# A nanobody against an archaeal Mrr-domain protein

A phenylalanine in a loop, beside an aspartate and a glycine, marks this site on a type IV Mrr restriction endonuclease domain-containing protein from unclassified Candidatus Bathyarchaeota. The binder was a nanobody, numbered here sequentially rather than by an antibody scheme.

Target sequence, possibly a single domain: MSLIELTVEYFKAVGYDVRRDVELQGRWNIRWKFDLLLEDDFGLLRGVWIRNWKRTVGVNVVLMLDRASEDVGLGKPLLIANGFSISAYAYATRRGIELLTFEEILGFLRKSAMMPHRYIPE

Starting nanobody: QVQLVETGGGLVQPGGSLKLSCAASGSDGIISSVGWYRQAPGKQRELVATMSRSGLSSSEDSVKGRFTISRDNAKNTVYLQMNSLKPEDTAVYYCNALLYGGKAYLYWGQGTQVTVSS

This is the structural model for those sequences.
């Protein structure tokens, strides 16, 4: 199972309906791609970016996600990566942007017995 | 082509009520998530209320108990009943709808002004 597939299973297990590879237009016809679109039980929509980079994700990526989510009129976006800089966490906390690591996602799935004991990255 | 049109805005005194409508035209897809958002002058757009395809709804704390989202599938229309209106509810109100018809698309309306003033 790929990291993307494991991430989808995580969000399903938490209670979301998950759509992959979604492209949304904002109010000014700017098109933004989201790796996932989440819908909760009450119809709240959240956009997700996934960045499977070896280096940490910096604040510039979080800023752009914030802009993308605001332009399409959504709130509380999520960014998923292997790690984040201190400035990325600081900005995300101020803006209500959720940052998750793949390690956190895998830890959750392991506790819920939804994957083999040993994970092999793609 | 899908269009969402909001109606029902206007000027109302504090304590008054308004019912907003959001009508979808040109849709042959299945309407899933629907929502109402608002934007006051100098502020960012904020969520007001949402409703899932199954009809479960949620409202933000600032409007809880005063605003009710509903839908009429026969008319392809979403409503926001706004009671006990306060001056801080003054904003442009927007609806959105997530439609499925092979692909998923999020549509926004153009907005309707609500002004609460004595």
């Amino acid at each position: 199972m790929s990291l993307i597939e494991l991430t989808v299973e995580y969000f399903k297990a938490v209670g979301y309906d998950v759509r992959r590879d979604v492209e949304l237009q904002g109010r000014w016809n700017i098109r933004w791609k989201f790796d996932l679109l989440l819908e909760d039980d009450f119809g709240l929509l959240r956009g997700v970016w996934i960045r499977n980079w070896k280096r940490t994700v910096g604040v510039n990526v979080v800023l752009m996600l914030d802009r993308a989510s605001e332009d399409v009129g959504l709130g509380k976006p999520l960014l998923i990566a292997n790690g984040f800089s201190i400035s990325a966490y600081a900005y995300a906390t101020r803006r209500g942007i959720e940052l998750l690591t793949f390690e956190e996602i895998l830890g959750f799935l392991r506790k819920s017995a939804m994957m083999p004991h040993r994970y092999i990255p793609e | 082509q899908v269009q969402l049109v909001e109606t029902g805005g206007g000027l109302v005194q504090p304590g008054g009520s308004l019912k907003l409508s959001c009508a979808a035209s040109g849709s042959d897809g299945i309407i899933s998530s629907v929502g109402w958002y608002r934007q006051a002058p100098g502020k960012q757009r904020e969520l007001v209320a949402t409703m899932s395809r199954s009809g479960l709804s949620s409202s933000e704390d600032s409007v809880k108990g005063r605003f009710t989202i509903s839908r009429d599938n026969a008319k392809n229309t979403v409503y926001l009943q706004m009671n006990s209106l306060k001056p801080e509810d003054t904003a442009v109100y927007y609806c959105n709808a997530l439609l499925y018809g092979g692909k998923a698309y999020l549509y926004w309306g153009q907005g309707t002004q609500v002004t609460v003033s004595s």

All structures and outcomes were computed, and real binding may differ. Each trial made replacements in the best nanobody so far, called the reference, and was compared with it.

## Trial 1

Threonine went in place of Ser52 and glutamine in place of Tyr100. Ser52, in CDR2, had hydrogen-bonded to the backbone of target Asp41 and leaned on Phe42; Tyr100, in CDR3, had packed against and hydrogen-bonded to target Arg19. The interface was predicted to become far weaker. No reliable pose emerged, and neither replacement could be blamed alone.

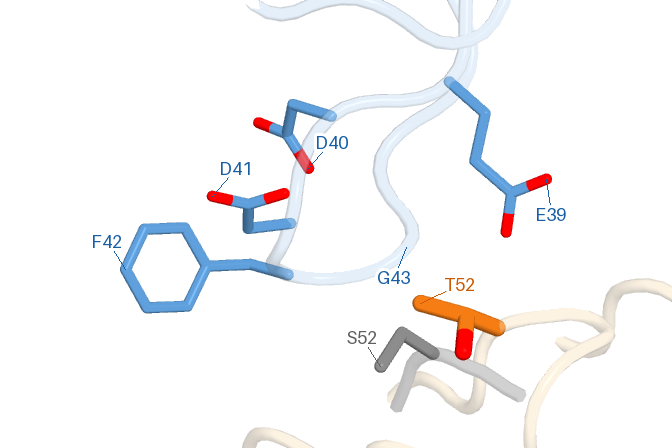
Threonine in place of Ser52 near Asp41 and Phe42, with the old side chain gray, the new one orange and target residues blue. In every panel, a dashed line is a polar contact in that particular model; the text counts only contacts that most of the models share.

## Trial 2

Isoleucine went in place of Tyr100, the partner of target Arg19. Predicted binding moved upward, and this design became the reference. Ile100 kept the packing without the hydrogen bond, suggesting that nonpolar contact with arginine's long side chain was enough.

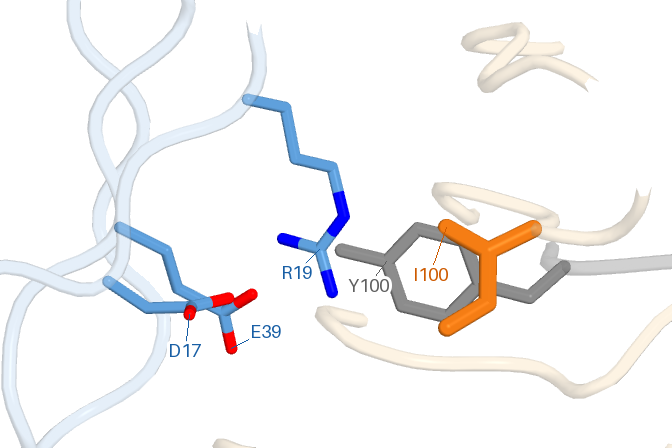
Isoleucine in place of Tyr100 near target Asp17, Arg19 and Glu39.

## Trial 3

Tyrosine went in place of Ser52, beside target Asp41 and Phe42, and valine in place of Arg53, which had grazed target Glu39. The target was expected to find this a far looser partner. The pose was uncertain; a ring may have been too large so near the target's backbone.

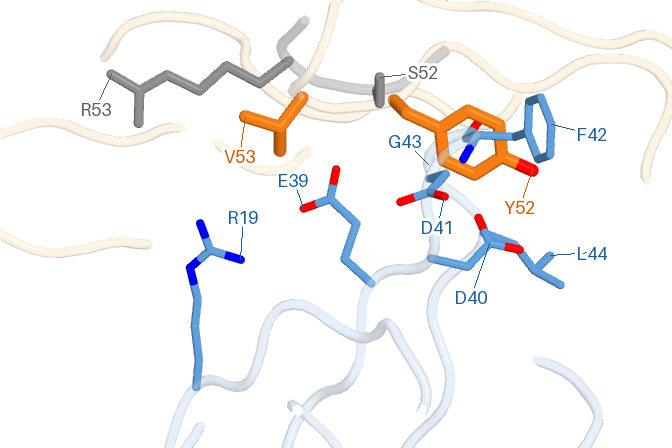
Tyrosine in place of Ser52 and valine in place of Arg53, overlaid on the reference pose near target Glu39, Asp41 and Phe42.

## Trial 4

Isoleucine went in place of CDR1's Ser32, which had hydrogen-bonded to target Glu39, and alanine in place of Ile100, which had rested on target Arg19. The predicted consequence for complex formation was a large loss, with no dependable pose. Removing either the hydroxyl or the nonpolar bulk could have been responsible.

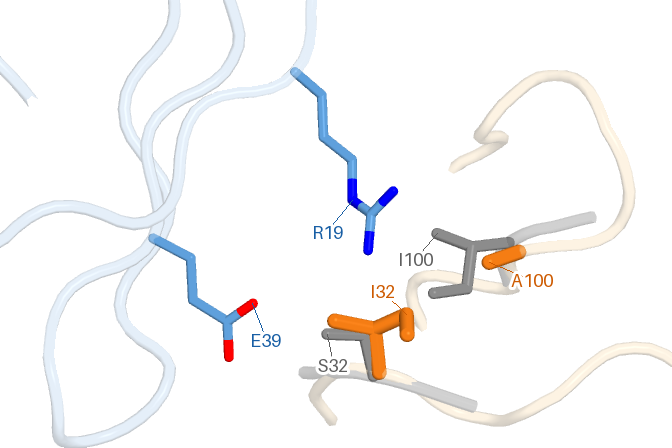
Isoleucine in place of Ser32 and alanine in place of Ile100 near target Arg19 and Glu39.

## Trial 5

Alanine went in place of Ser52 and phenylalanine in place of Leu56, both of which had touched target Phe42. The computed effect on binding was strongly unfavorable, and the nanobody could not be placed reliably. Alanine lacks the hydroxyl that reached target Asp41, though the added ring may also have interfered.

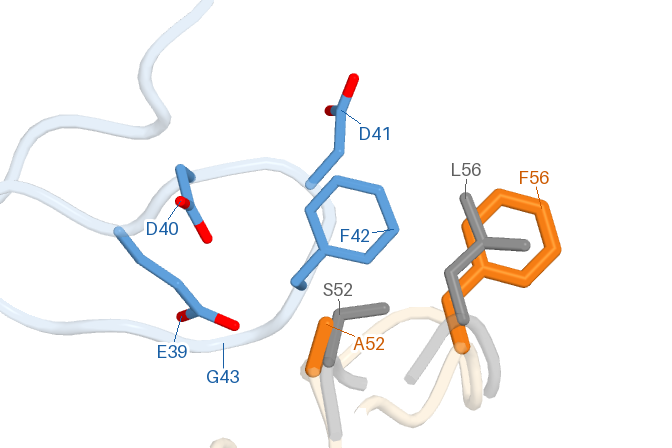
Alanine in place of Ser52 and phenylalanine in place of Leu56 near target Asp41 and Phe42.

## Trial 6

Asparagine went in place of Ser58, which had lain against target Phe42, and proline in place of CDR3's Leu98, which had contacted target Arg19, Leu37 and Leu45. This sequence was predicted to bind far more loosely. No clear pose formed; proline may have distorted the backbone while giving up leucine's reach.

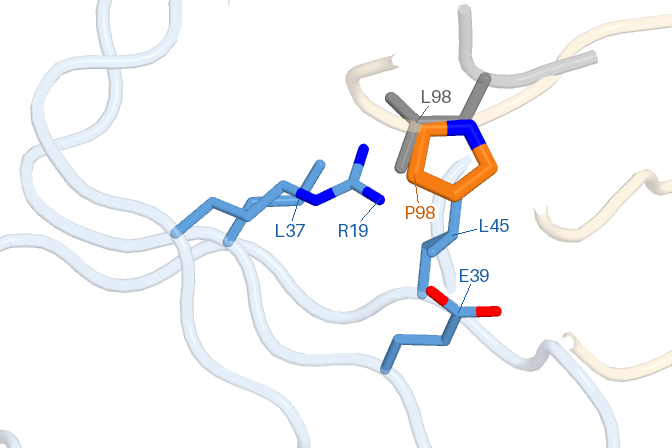
Proline in place of Leu98 near target Arg19, Leu37 and Leu45.

## Trial 7

Threonine went in place of Ser33 and serine in place of Thr50. Ser33 had touched target Glu39 and Leu45 and hydrogen-bonded to the Gly43 backbone; Thr50 had hydrogen-bonded to the target's Phe42 backbone and touched Gly43 and Leu44. The modelled interface became weaker, with no trustworthy pose. Both hydroxyls survived, so exact shape probably mattered at one or both positions.

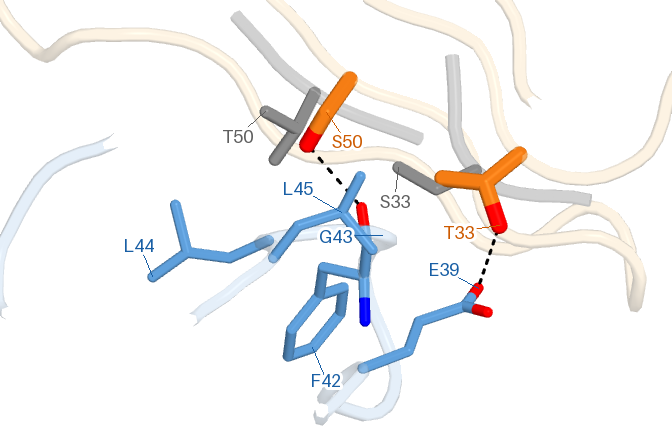
Threonine in place of Ser33 and serine in place of Thr50 near target Phe42, Gly43 and Leu45.

## Trial 8

Tryptophan went in place of Ser52, beside target Asp41 and Phe42, and tyrosine in place of Ala104, which had skimmed target Arg19, Val22 and Glu23. Predicted binding moved sharply downward. The pose was unresolved, and either large ring might have crowded the interface.

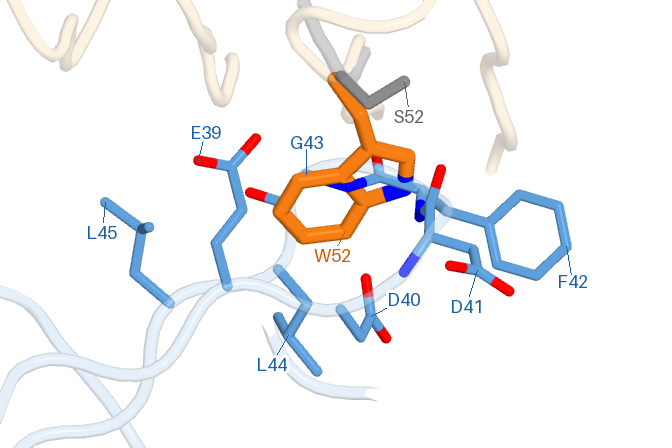
Tryptophan in place of Ser52, overlaid on the reference pose near target Asp41, Phe42 and Gly43.

## Trial 9

Leucine went in place of Ser52 and asparagine in place of Leu56, both neighbors of target Phe42. The target was expected to hold this partner far more loosely. No convincing pose appeared. Leucine could not supply serine's hydrogen bond, and asparagine offered the ring less nonpolar surface, so either might have hurt.

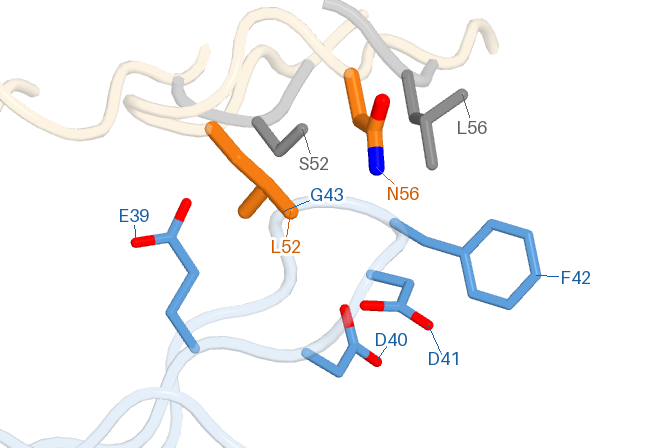
Leucine in place of Ser52 and asparagine in place of Leu56 near target Asp41 and Phe42.

## Trial 10

Alanine went in place of Ser58, next to target Phe42, and tyrosine in place of Leu98, next to target Arg19, Leu37 and Leu45. Complex formation suffered a large predicted loss. With no settled pose, a poor fit of tyrosine against the target's leucines was only one possible explanation.

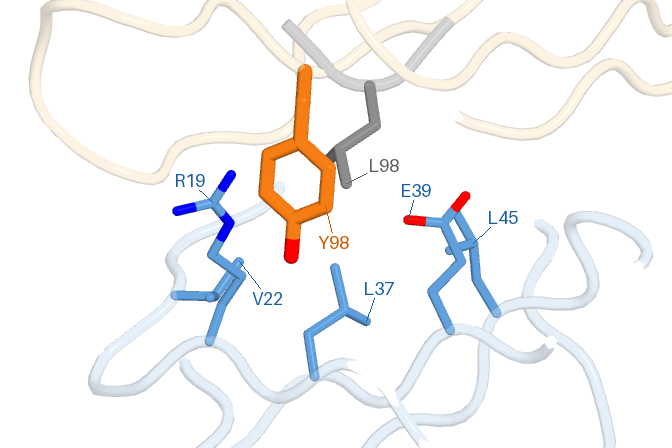
Tyrosine in place of Leu98 near target Arg19, Leu37 and Leu45.

## Trial 11

Asparagine went in place of Ser52, the hydrogen-bond partner of target Asp41, and glutamate in place of Tyr105, which had brushed target Glu23 and Arg31. The computed effect on binding was favorable, and both entered the reference.

Asn52 kept the backbone hydrogen bond and Phe42 contact while adding packing against Asp41. Glu105 only grazed Arg31, though their opposite charges may have helped. These changes apparently outweighed lost packing by the binder's Leu106 and Trp108 and the approach of its Lys103 to the like-charged Arg31. Neither replacement could be credited alone.

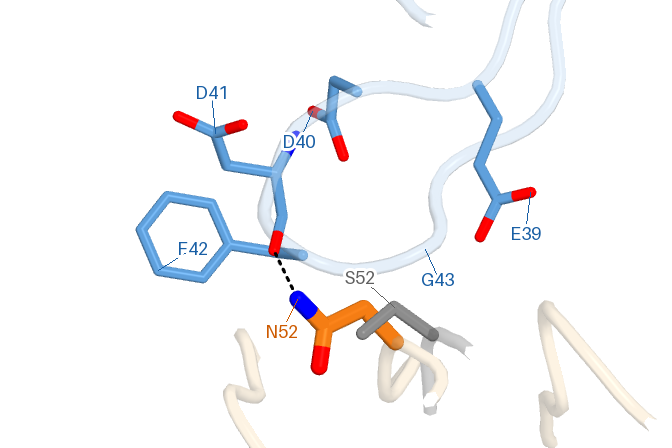
Asparagine in place of Ser52 near target Asp41 and Phe42.

## Trial 12

Isoleucine went in place of Thr50, which had hydrogen-bonded to the target's Phe42 backbone, and tryptophan in place of Leu106, which had touched target Leu74. This sequence was predicted to bind much less tightly. Its placement was uncertain, perhaps because of the missing hydroxyl or the added bulk.

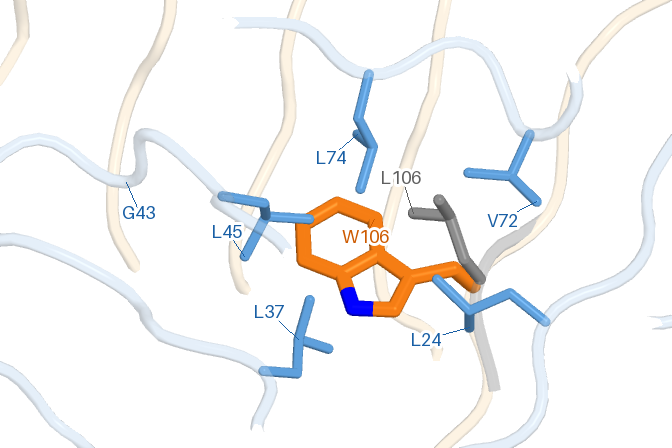
Tryptophan in place of Leu106, overlaid on the reference pose near target Leu24, Leu45 and Leu74.

## Trial 13

Histidine went in place of Ser32, which had hydrogen-bonded to target Glu39. The interface was predicted to weaken. His32 only brushed target Asp17 and Glu39, and the binder's Ser33 lost its hydrogen bond to Gly43 and its contact with Leu45. The larger side chain seemed to unseat its neighbor.

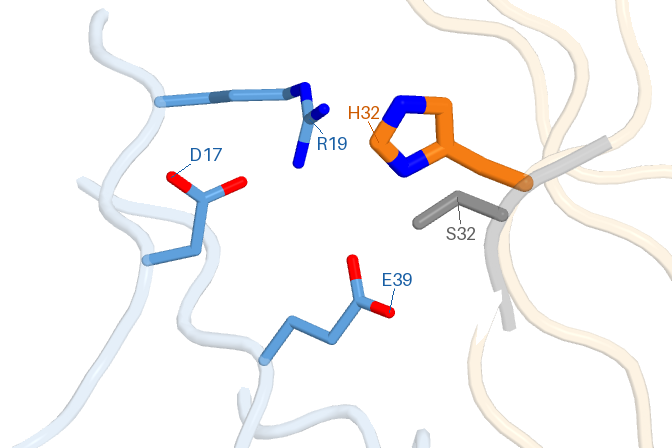
Histidine in place of Ser32 near target Asp17, Arg19 and Glu39.

## Trial 14

Histidine went in place of Leu56, which had packed against target Phe42, and arginine in place of Ser57, which had grazed it. Predicted binding stayed about level, and the reference was kept. Both new residues repeated the old contacts, suggesting some tolerance here.

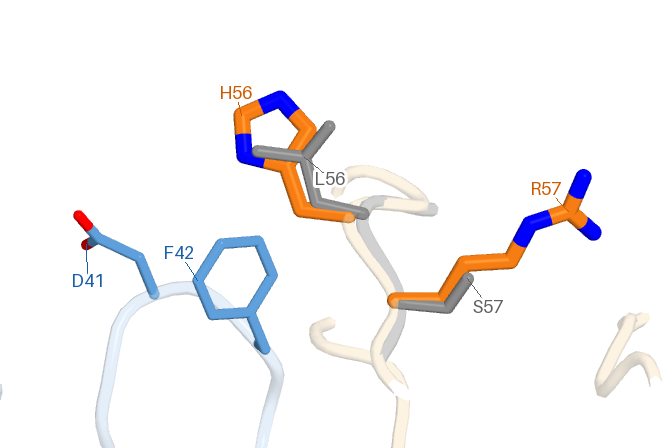
Histidine in place of Leu56 and arginine in place of Ser57 near target Asp41 and Phe42.

## Trial 15

Arginine went in place of Leu56, on target Phe42, and valine in place of Ala104, which had scarcely reached target Arg19. The target was expected to find this a tighter partner, and it became the reference.

Arg56 stayed on Phe42 and added a salt bridge to Asp41, as suits a long chain with a charged tip. Val104 packed against Arg19 and Val22. Either could explain the gain, which came despite the binder's Leu106 leaving target Leu74.

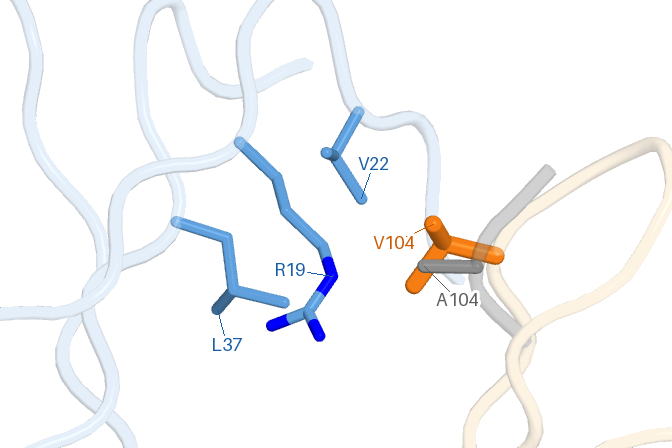
Valine in place of Ala104 near target Arg19, Val22 and Leu37.

## Trial 16

Histidine again went in place of Ser32, still paired with target Glu39 in the updated reference. The predicted consequence for the complex was a large loss. His32 merely skimmed target Arg19, the binder's Ser33 again lost its hydrogen bond to Gly43, and the reference's salt bridge from Glu105 to target Arg31 disappeared. The disturbance apparently spread beyond CDR1.

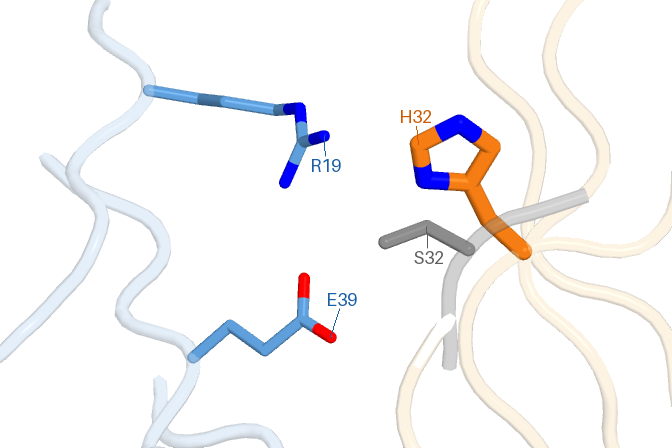
Histidine in place of Ser32 near target Arg19 and Glu39.

## Trial 17

Histidine went in place of Ser32, Glu39's partner, and arginine in place of Lys103, which had no steady target contact. The computed effect on binding was unfavorable. His32 did hydrogen-bond to target Glu39, and the binder's Arg56 gained packing on Asp41, but Arg103 neared the like-charged target Arg31. Ser33 once more lost its bond to target Gly43, a plausible common cost of histidine next door.

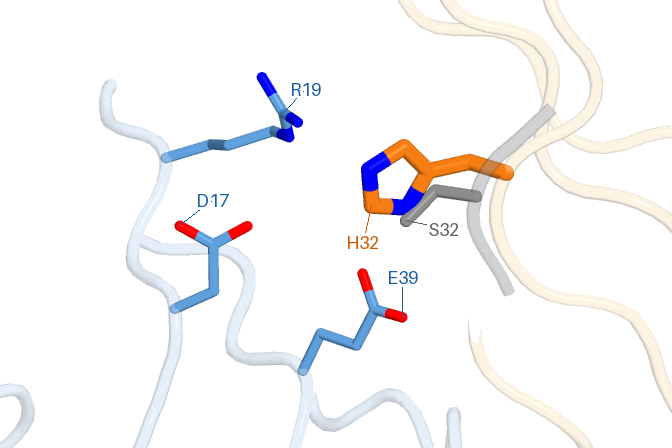
Histidine in place of Ser32 near target Asp17, Arg19 and Glu39.

## Trial 18

Threonine went in place of Ser57, at the edge of target Phe42, and valine in place of Ile100, on target Arg19. This sequence was predicted to bind far more loosely. Thr57 still grazed Phe42, but Val100 hardly reached Arg19, which the binder's like-charged Arg53 now approached. Ser32 and Ser33 lost their hydrogen bonds to the target. Valine's shorter reach was the likelier cause, though it was not tested alone.

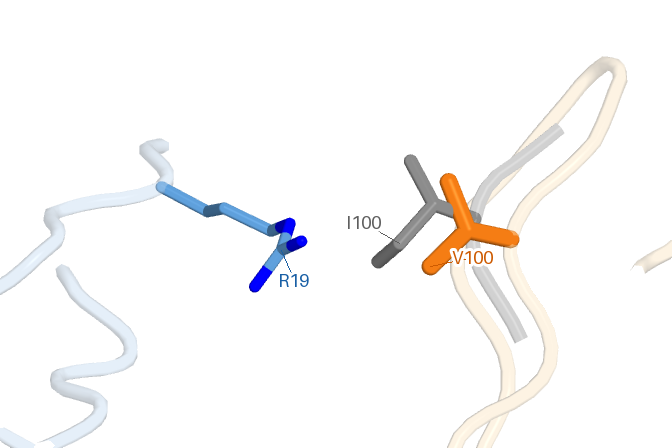
Valine in place of Ile100 near target Arg19.

## Trial 19

Aspartate went in place of Leu98, which had packed against target Leu37 and Leu45. The interface was predicted to become far weaker. Asp98 formed a salt bridge with target Arg19 but abandoned the leucines and sat near the like-charged Glu39. The binder's Ser32 and Ser33 lost their hydrogen bonds, and new contacts from Asn52, Asn96 and Leu106 did not compensate. A charge was apparently a poor substitute for nonpolar packing.

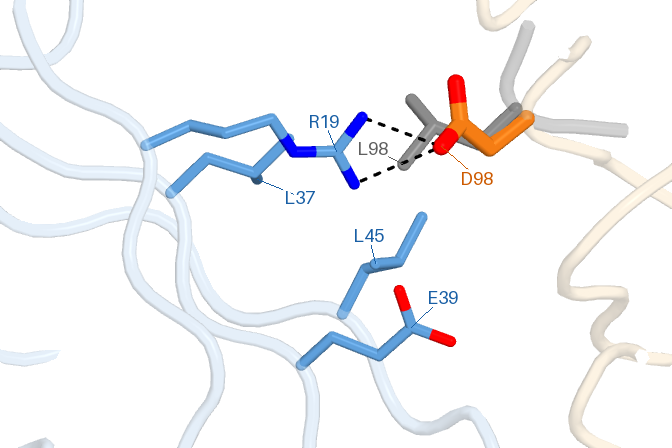
Aspartate in place of Leu98 near target Arg19, Leu37, Glu39 and Leu45.

## What this target wants

The best design came from trial 15 and carried Asn52, Arg56, Ile100, Val104 and Glu105. Its interface was confidently modelled, and its predicted binding far exceeded that of the start.

Final nanobody: QVQLVETGGGLVQPGGSLKLSCAASGSDGIISSVGWYRQAPGKQRELVATMNRSGRSSSEDSVKGRFTISRDNAKNTVYLQMNSLKPEDTAVYYCNALLIGGKVELYWGQGTQVTVSS

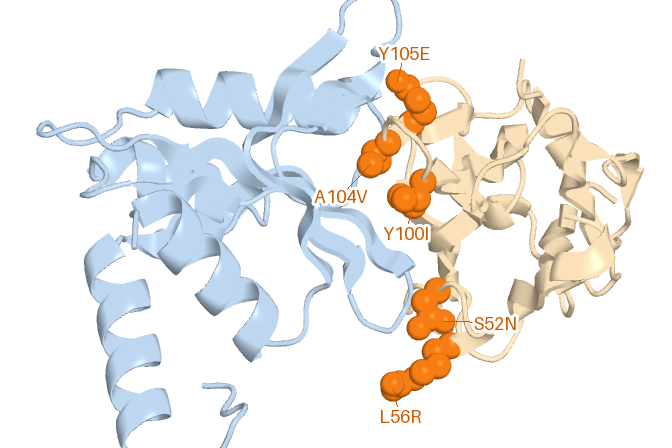
The final complex, with the target pale blue, the binder pale orange and side chains differing from the start as orange spheres.

The predictions favored small polar binder residues along the target's Glu39 to Gly43 stretch: Ser32 for Glu39, and Ser33, Thr50 and Asn52 for the loop's backbone. Arg56 and Ser58 flanked target Phe42, with Arg56 also pairing with Asp41. In CDR3, the predictions favored aliphatic side chains: Leu98 on target Leu37 and Leu45, Ile100 on Arg19, and Val104 on Arg19 and Val22, with Glu105 opposite target Arg31. Backbone hydrogen bonds from Met51 to target Phe42 and from Trp108 to the Val72 main chain persisted from the start.

The predictions argued most directly against histidine at binder position 32 and aspartate at 98. Less certainly, since these came in pairs, they disfavored nonpolar, aromatic or beta-branched residues at 52, shorter side chains at 100, proline or tyrosine at 98, and even modest changes at 33 and 50.